An exposed stretch of β-strands poses an awkward chemical problem: small greasy side chains lie beside acidic ones, and a binder has to cover the former without stranding the latter away from water. The target here is a Bola-like protein from Pezizomycotina, possibly a single domain of it, and the binder is a nanobody. Every structure and outcome below is a computed prediction, and none comes from an assay.

Target sequence: MSASSGVTPESLKALLEEKVGAVHVEIADLSGGCGQMFEAVIVSQQFEKKTTLARHRLVNAALKEQIAAIHAWTPKCHTPEEWEKKKAQA

Starting nanobody: QVQLVESGGGLVQAGGSLRLSCAASGYTSSVLGFGWFRQAPGKEREGVAAMNRSGDYALYADSVKGRFTISRDKGKNTVYLQMDSLKPEDTATYYCAALTLGEYSSRYDQWGQGTQVTVSS

Folding the sequences together gives this model.
Amino acid sequence: MSASSGVTPESLKALLEEKVGAVHVEIADLSGGCGQMFEAVIVSQQFEKKTTLARHRLVNAALKEQIAAIHAWTPKCHTPEEWEKKKAQA
Amino acid sequence: QVQLVESGGGLVQAGGSLRLSCAASGYTSSVLGFGWFRQAPGKEREGVAAMNRSGDYALYADSVKGRFTISRDKGKNTVYLQMDSLKPEDTATYYCAALTLGEYSSRYDQWGQGTQVTVSS
């Protein structure tokens, strides 16, 4: 598709674990390996009692440089409690 | 599993337009995004366009920017590729693909059978 951004699912996962306290991360690179468009599931206790907007801002601040280098970033942010409930309903 | 069926291919003169459709069925709730790919004889398959599940974001190959548009109907499991200002270089078999989560997070893992697009000069 496009030239590689240098951003990978692995690098994003590592940063989310380090900076956002993520205990579970799932990332899809929809650009087929070019690192330009990502969908992510992020599970962290740091999202507790935060709105969706506040959670996105927390994640986007942690990944500011990476997001600036890519075309699109779509996070879905859950607390561990919300994630367990979502999995049980599946 | 997701099944993908392309339609809308055919023969068109240069400068013309075609609209490809991709009907998705099966476990479509697992899909994170859709892509269109193409392969011309003697060439490697290349990505043409991609979009996330909601359709809020799309990405295009440089060779098709401004001419092709990926889209979908909200609430439907159909993805489209509008192809305008077609060139002979666009001649290829076009494939719809879907990416689902799991061990294939950066690889499109569900593919359609392909539909032929031929652009005459």
């Amino acid at each position: 598709m496009s030239a590689s951004s240098g951003v990978t699912p692995e690098s994003l996962k590592a940063l989310l674990e380090e900076k956002v306290g993520a205990v579970h991360v799932e990332i899809a690179d929809l650009s087929g390996g070019c690192g330009q468009m990502f969908e992510a599931v992020i599970v962290s206790q740091q999202f507790e009692k935060k709105t969706t907007l506040a959670r996105h801002r927390l994640v986007n601040a942690a990944l500011k440089e990476q997001i600036a280098a890519i075309h699109a970033w779509t996070p879905k942010c859950h607390t561990p409690e919300e994630w367990e409930k979502k999995k049980a309903q599946a | 599993q997701v099944q993908l069926v392309e339609s809308g291919g055919g023969l068109v003169q240069a400068g013309g337009s075609l609209r490809l459709s991709c009907a998705a069925s099966g476990y479509t709730s697992s899909v994170l995004g859709f892509g269109w790919f193409r392969q011309a004889p003697g060439k490697e398959r290349e990505g043409v366009a991609a979009m996330n599940r909601s359709g809020d974001y799309a990405l295009y190959a440089d060779s098709v920017k401004g001419r092709f548009t990926i889209s979908r109907d909200k609430g439907k499991n159909t993805v489209y590729l509008q192809m305008d200002s077609l060139k002979p270089e666009d001649t290829a078999t076009y494939y719809c693909a879907a990416l689902t989560l799991g061990e294939y997070s950066s690889r499109y893992d569900q593919w359609g059978q392909g539909t032929q697009v031929t652009v005459s000069s």

Numbering runs sequentially along each chain, without an antibody scheme. Each trial modifies the current lead, initially the starting nanobody, and is compared with it.

## Trial 1: Y104D

The binder's Y104, in CDR3, has no steady contact with the target. Swapping it for aspartate weakens predicted binding. The variant cannot be placed reliably, and the contacts offer no explanation.

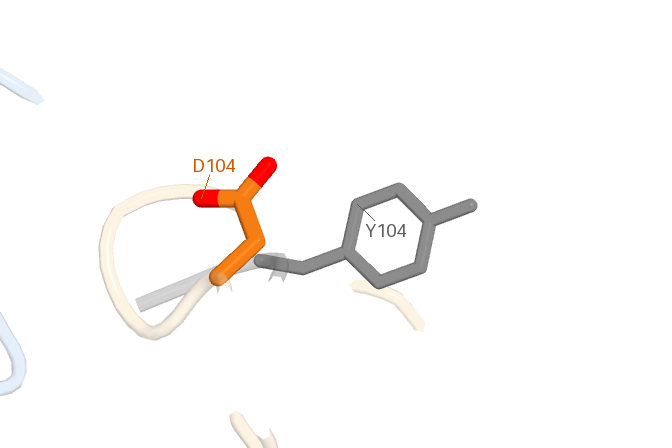
Y104D overlaid on the earlier pose, with the old side chain gray and the new one orange; target residues, blue in these close-ups, are too distant to appear here. Only one of the repeated predictions is pictured each time, with dashes for its possible hydrogen bonds; some don't hold up in repeat predictions, and the text doesn't count them.

## Trial 2: L99V

L99 in CDR3 rests against the target's A28 and L30. Shortened to valine, it gives a design that underperforms in silico and has no dependable pose. In this setting, valine may reach the hydrophobic patch less well.

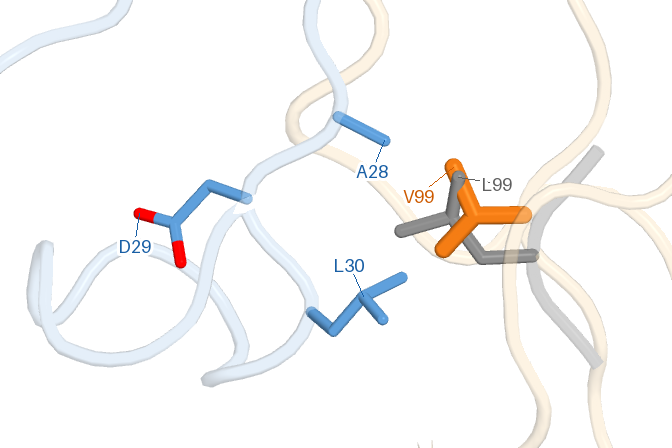
L99V beside target residues A28, D29 and L30.

## Trial 3: Y57K and S106A

Y57 in CDR2 lies against the target's A72, and S106 in CDR3 against its D29. With lysine and alanine there, predicted binding is about the same, so the current lead stays. Both contacts survive, and the binder's N52 now touches target M37. Neither the ring nor the hydroxyl seems essential here.

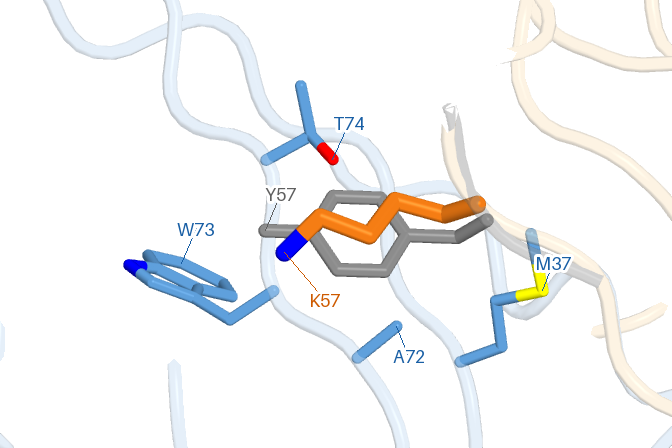
Y57K near target residues M37, A72, W73 and T74.

## Trial 4: L59A and L101M

L59 in CDR2 nestles among the target's M1, S31, Q36 and H71, while L101 in CDR3 touches its E26. The alanine and methionine variant is predicted to bind more weakly. Its pose is uncertain. Losing leucine's bulk at 59 is a plausible cause, though the changes are not tested separately.

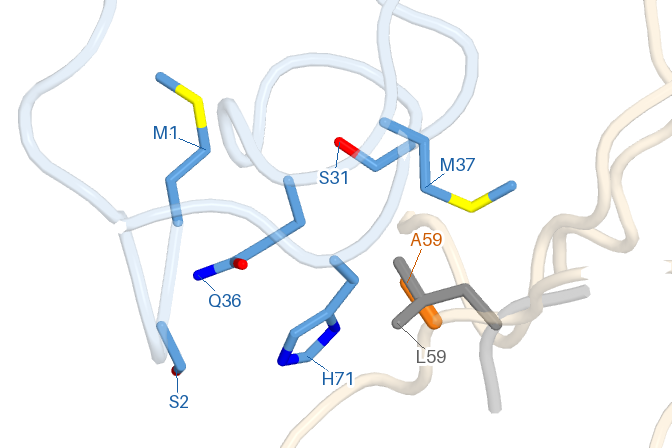
L59A among target residues M1, S31, Q36, M37 and H71.

## Trial 5: S105E and S106Y

In CDR3, S105 makes a backbone-to-backbone hydrogen bond with target D29, and S106 leans on the same residue. Glutamate and tyrosine in their place are inferior by the score. No trustworthy pose emerges; an acid near D29 could be repelled, or the ring could crowd the backbone pairing.

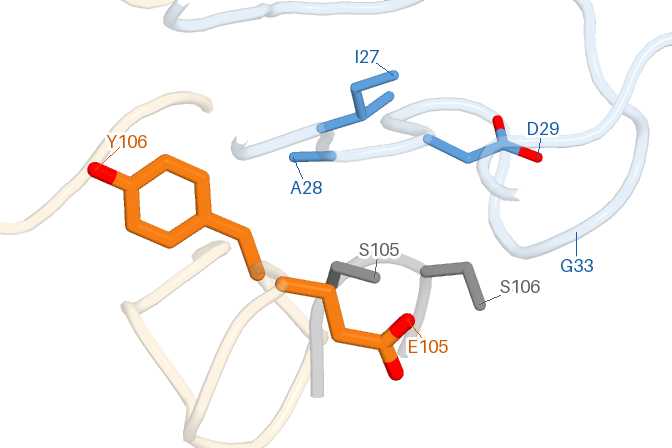
S105E and S106Y overlaid on the earlier pose, by target I27, A28 and D29.

## Trial 6: R53K and Y108E

R53 in CDR2 has no lasting target contact. Y108 in CDR3 covers target L30 and hydrogen-bonds to its backbone. Changing them to lysine and glutamate is expected to reduce affinity. The binding geometry is unresolved, but glutamate seems a poor cover for a leucine, making position 108 the likelier culprit.

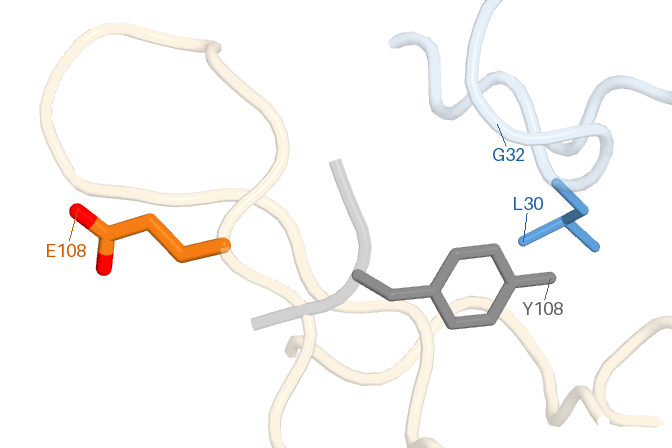
Y108E overlaid on the earlier pose, next to target L30 and G32.

## Trial 7: S105W and S106N

The serines beside target D29 now become tryptophan and asparagine. Predicted binding is weaker, again without a settled pose. Together with trial 5, this suggests that the segment has little room for large side chains.

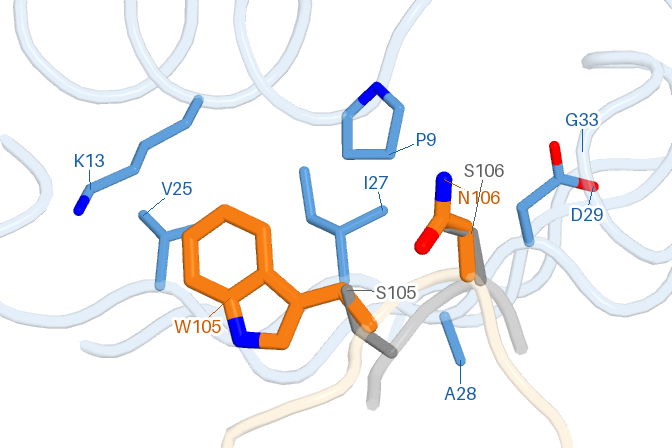
S105W and S106N near target P9, K13, I27, A28 and D29.

## Trial 8: Y57K and L101R

Lysine again replaces the tyrosine on target A72, while arginine replaces the leucine against target E26. The pair outperforms the starting design in silico and becomes the current lead.

R101 forms a salt bridge with E26. K57 keeps A72 and adds a hydrogen bond to the backbone of target W73, and the binder's S105 now touches target A28. Since Y57K appeared in the neutral trial 3, charge pairing at 101 is the likelier source of the gain, though it is not isolated.

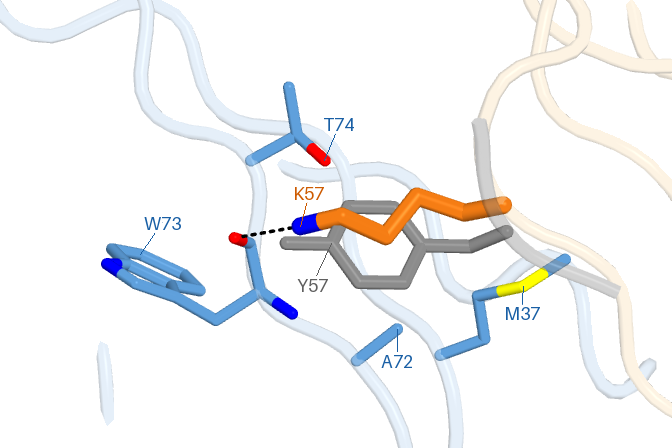
Y57K with target residues M37, A72, W73 and T74.

## Trial 9: L32W and Y104D

The binder's L32, in CDR1, touches target A28, and its Y104 now just grazes target E10. With tryptophan and aspartate, the design is predicted to bind more tightly, and both changes carry forward.

W32 spreads over the target's E26, A28, E39, A40 and V41, while D104 finds no steady partner. A broad indole suits a strand surface, where it can cover small hydrophobic residues and the carbon stems of glutamates. It probably drives the gain, as Y104D alone was unfavorable, albeit in a different background.

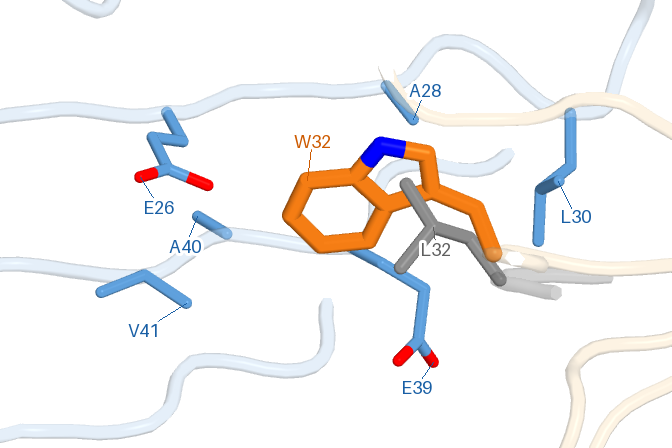
L32W over target residues E26, A28, E39, A40 and V41.

## Trial 10: W32I, G33I and L59K

Isoleucine replaces both the binder's W32, lying across the strands, and its G33, which skims target L30. Lysine replaces L59, now against target M1, S31, M37 and H71. Predicted binding is far weaker, and the variant cannot be positioned with confidence. Lost ring coverage, crowding at the glycine or a partly buried charge could each contribute.

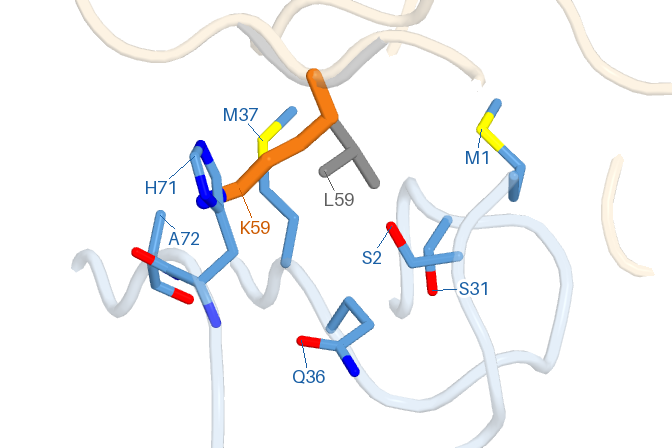
L59K overlaid on the earlier pose, among target M1, S31, M37 and H71.

## Trial 11: R101L, S106A and Y108F

R101 pairs with target E26, S106 brushes target P9, D29, G32 and G33, and Y108 contacts target L30 and G32. The leucine, alanine and phenylalanine version underperforms badly in silico, with no reliable pose. S106A was tolerated in trial 3, so suspicion falls on losing the salt bridge, the tyrosine hydroxyl, or both.

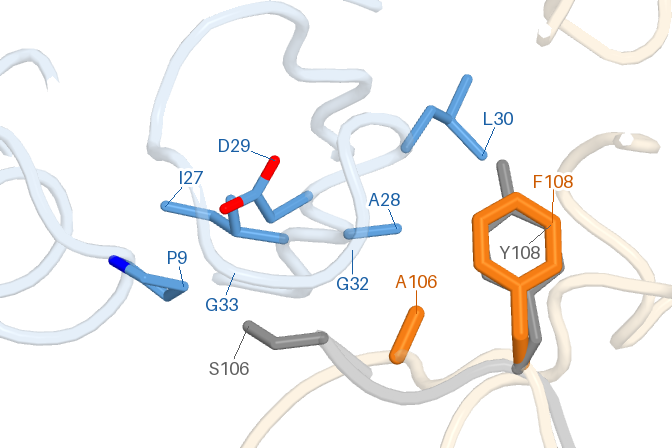
S106A and Y108F overlaid on the earlier pose, near target P9, D29, L30 and G32.

## Trial 12: S54D, A58I and L99V

In CDR2, S54 has no steady partner and A58 hydrogen-bonds through the backbone to target H71; L99 still sits on target A28 and L30. Introducing aspartate, isoleucine and valine is expected to enhance affinity, and this becomes the current lead.

D54 only grazes target K76, I58 keeps the H71 bond, and V99 retains just L30. CDR3 rearranges: S105 loses its A28 contact and D29 bond, S106 pairs backbones with target I27, and D104 forms a salt bridge with target K13. The binder's framework F37 also meets target G32. The shift may explain the gain, but no single change can be credited. L99V was unfavorable alone in trial 2, so context seems to matter.

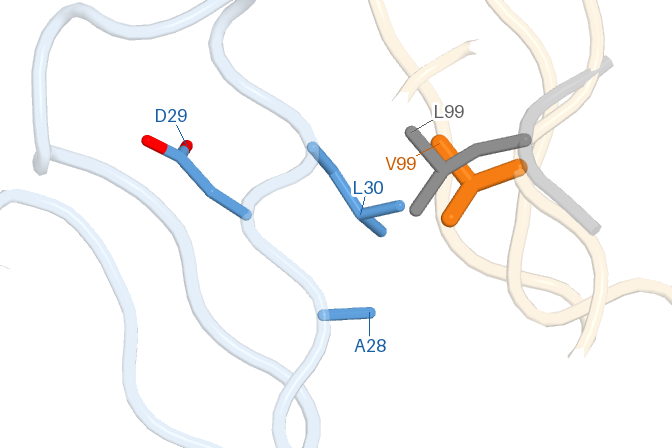
L99V alongside target residues A28, D29 and L30.

## Trial 13: A50V and V99T

A50 in CDR2 touches target M1, and V99 touches target L30. Valine at 50 with threonine at 99 is far inferior by the score. Both contacts persist, but the binder's F37 leaves target G32, and its N52 loses both packing and a hydrogen bond with target E39. Added bulk at 50 may displace neighbors, or a hydroxyl may sit poorly against L30.

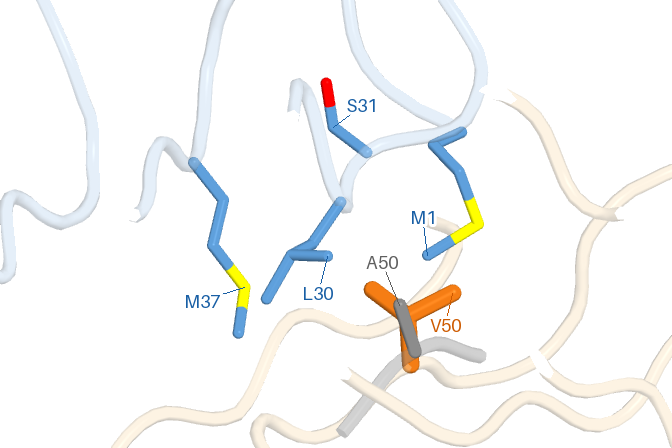
A50V near target residues M1, L30, S31 and M37.

## Trial 14: S105V

S105 now rests on P9, in a target helix. Valine here makes predicted binding stronger and joins the current lead. It keeps the P9 contact, although the binder's N52 no longer packs against target E39. A compact nonpolar side chain probably matches the proline ring better than a hydroxyl does.

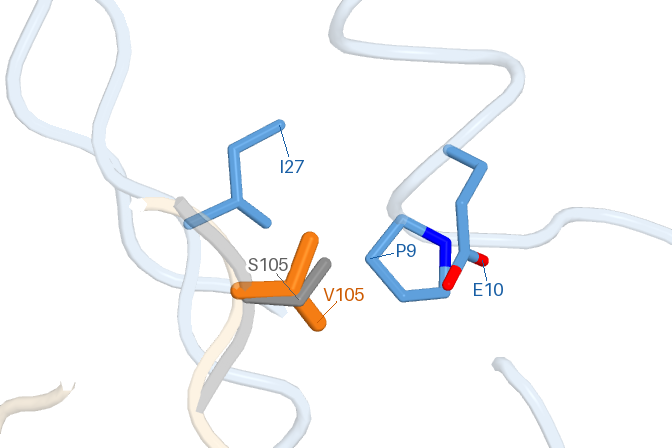
S105V beside target residues P9, E10 and I27.

## Trial 15: Y108L

Y108 contacts target L30 and G32 and hydrogen-bonds to the L30 backbone. With leucine instead, the design is predicted to bind much more weakly. Only the G32 contact remains. The binder's N52 also loses its bond to target E39, and L59 slips off target S31 and M37. This single change suggests that tyrosine's reach and hydroxyl help seat the wider interface, consistent with trials 6 and 11.

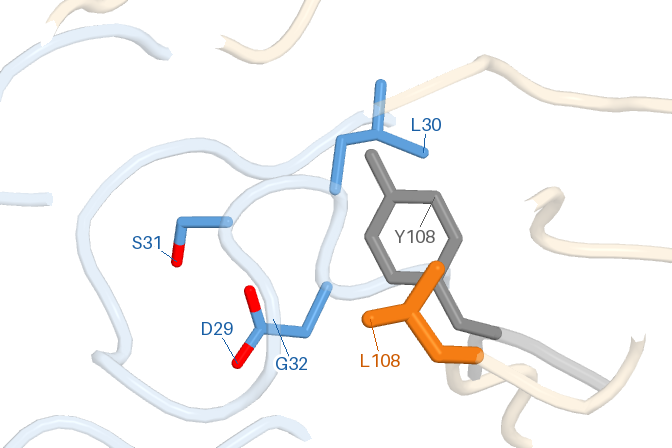
Y108L near target residues D29, L30, S31 and G32.

## Trial 16: D104E and V105T

D104 lies against target K13 and pairs backbones with target I27, while V105 sits on target P9. Glutamate and threonine are expected to reduce affinity, so neither is kept. All those contacts remain, E104 makes a salt bridge with K13, and the binder's N52 packs on target E39 again. The contacts do not explain the loss, though returning a hydroxyl to P9 may cost more than an exposed charge pair provides.

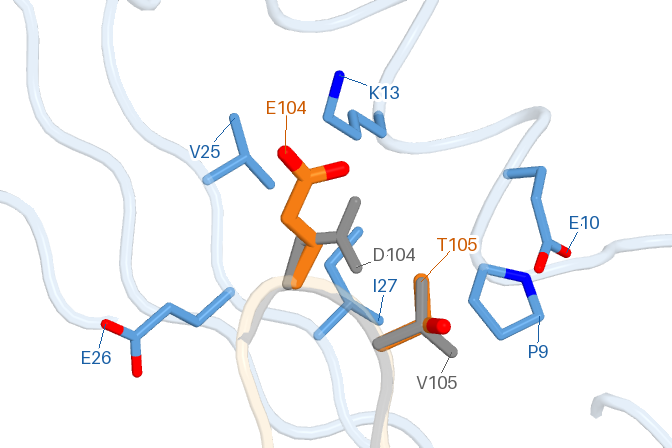
D104E and V105T near target P9, E10, K13 and I27.

## What the predictions favor

The best design comes from trial 14 and carries L32W, S54D, Y57K, A58I, L99V, L101R, Y104D and S105V. It is far superior to the start by the score, and its interface is modelled with confidence.

Final nanobody: QVQLVESGGGLVQAGGSLRLSCAASGYTSSVWGFGWFRQAPGKEREGVAAMNRDGDKILYADSVKGRFTISRDKGKNTVYLQMDSLKPEDTATYYCAAVTRGEDVSRYDQWGQGTQVTVSS

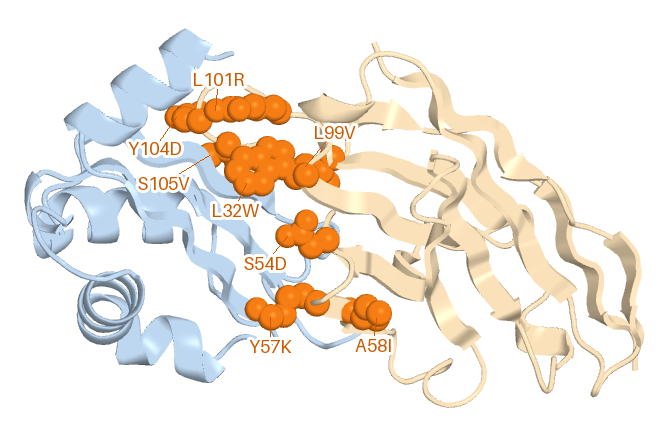
The final complex, with the target pale blue, the binder pale orange and the changed side chains as orange spheres.

The predictions favor a CDR3 that pairs with the target's backbone, through D104 to I27 and through a small S106 to I27 and D29. Around it, they favor nonpolar cover: tryptophan at 32 over the target's strands, valine at 99 on L30, valine at 105 on P9, and leucine at 59 against S31, M37 and H71. Tyrosine at 108, covering L30 and bonding to its backbone, has particularly direct support.

Polar groups complete the modelled interface. The binder's R101 and R107 form salt bridges with target E26 and E10, while N52, K57 and the I58 backbone hydrogen-bond to target E39, T74 and H71, respectively.

The predictions argue most clearly against replacing Y108. With less certainty, since these changes come in groups, they also disfavor large residues at 105 and 106, extra bulk at 33 or 50, threonine at 99 or 105, and giving up W32, L59 or R101.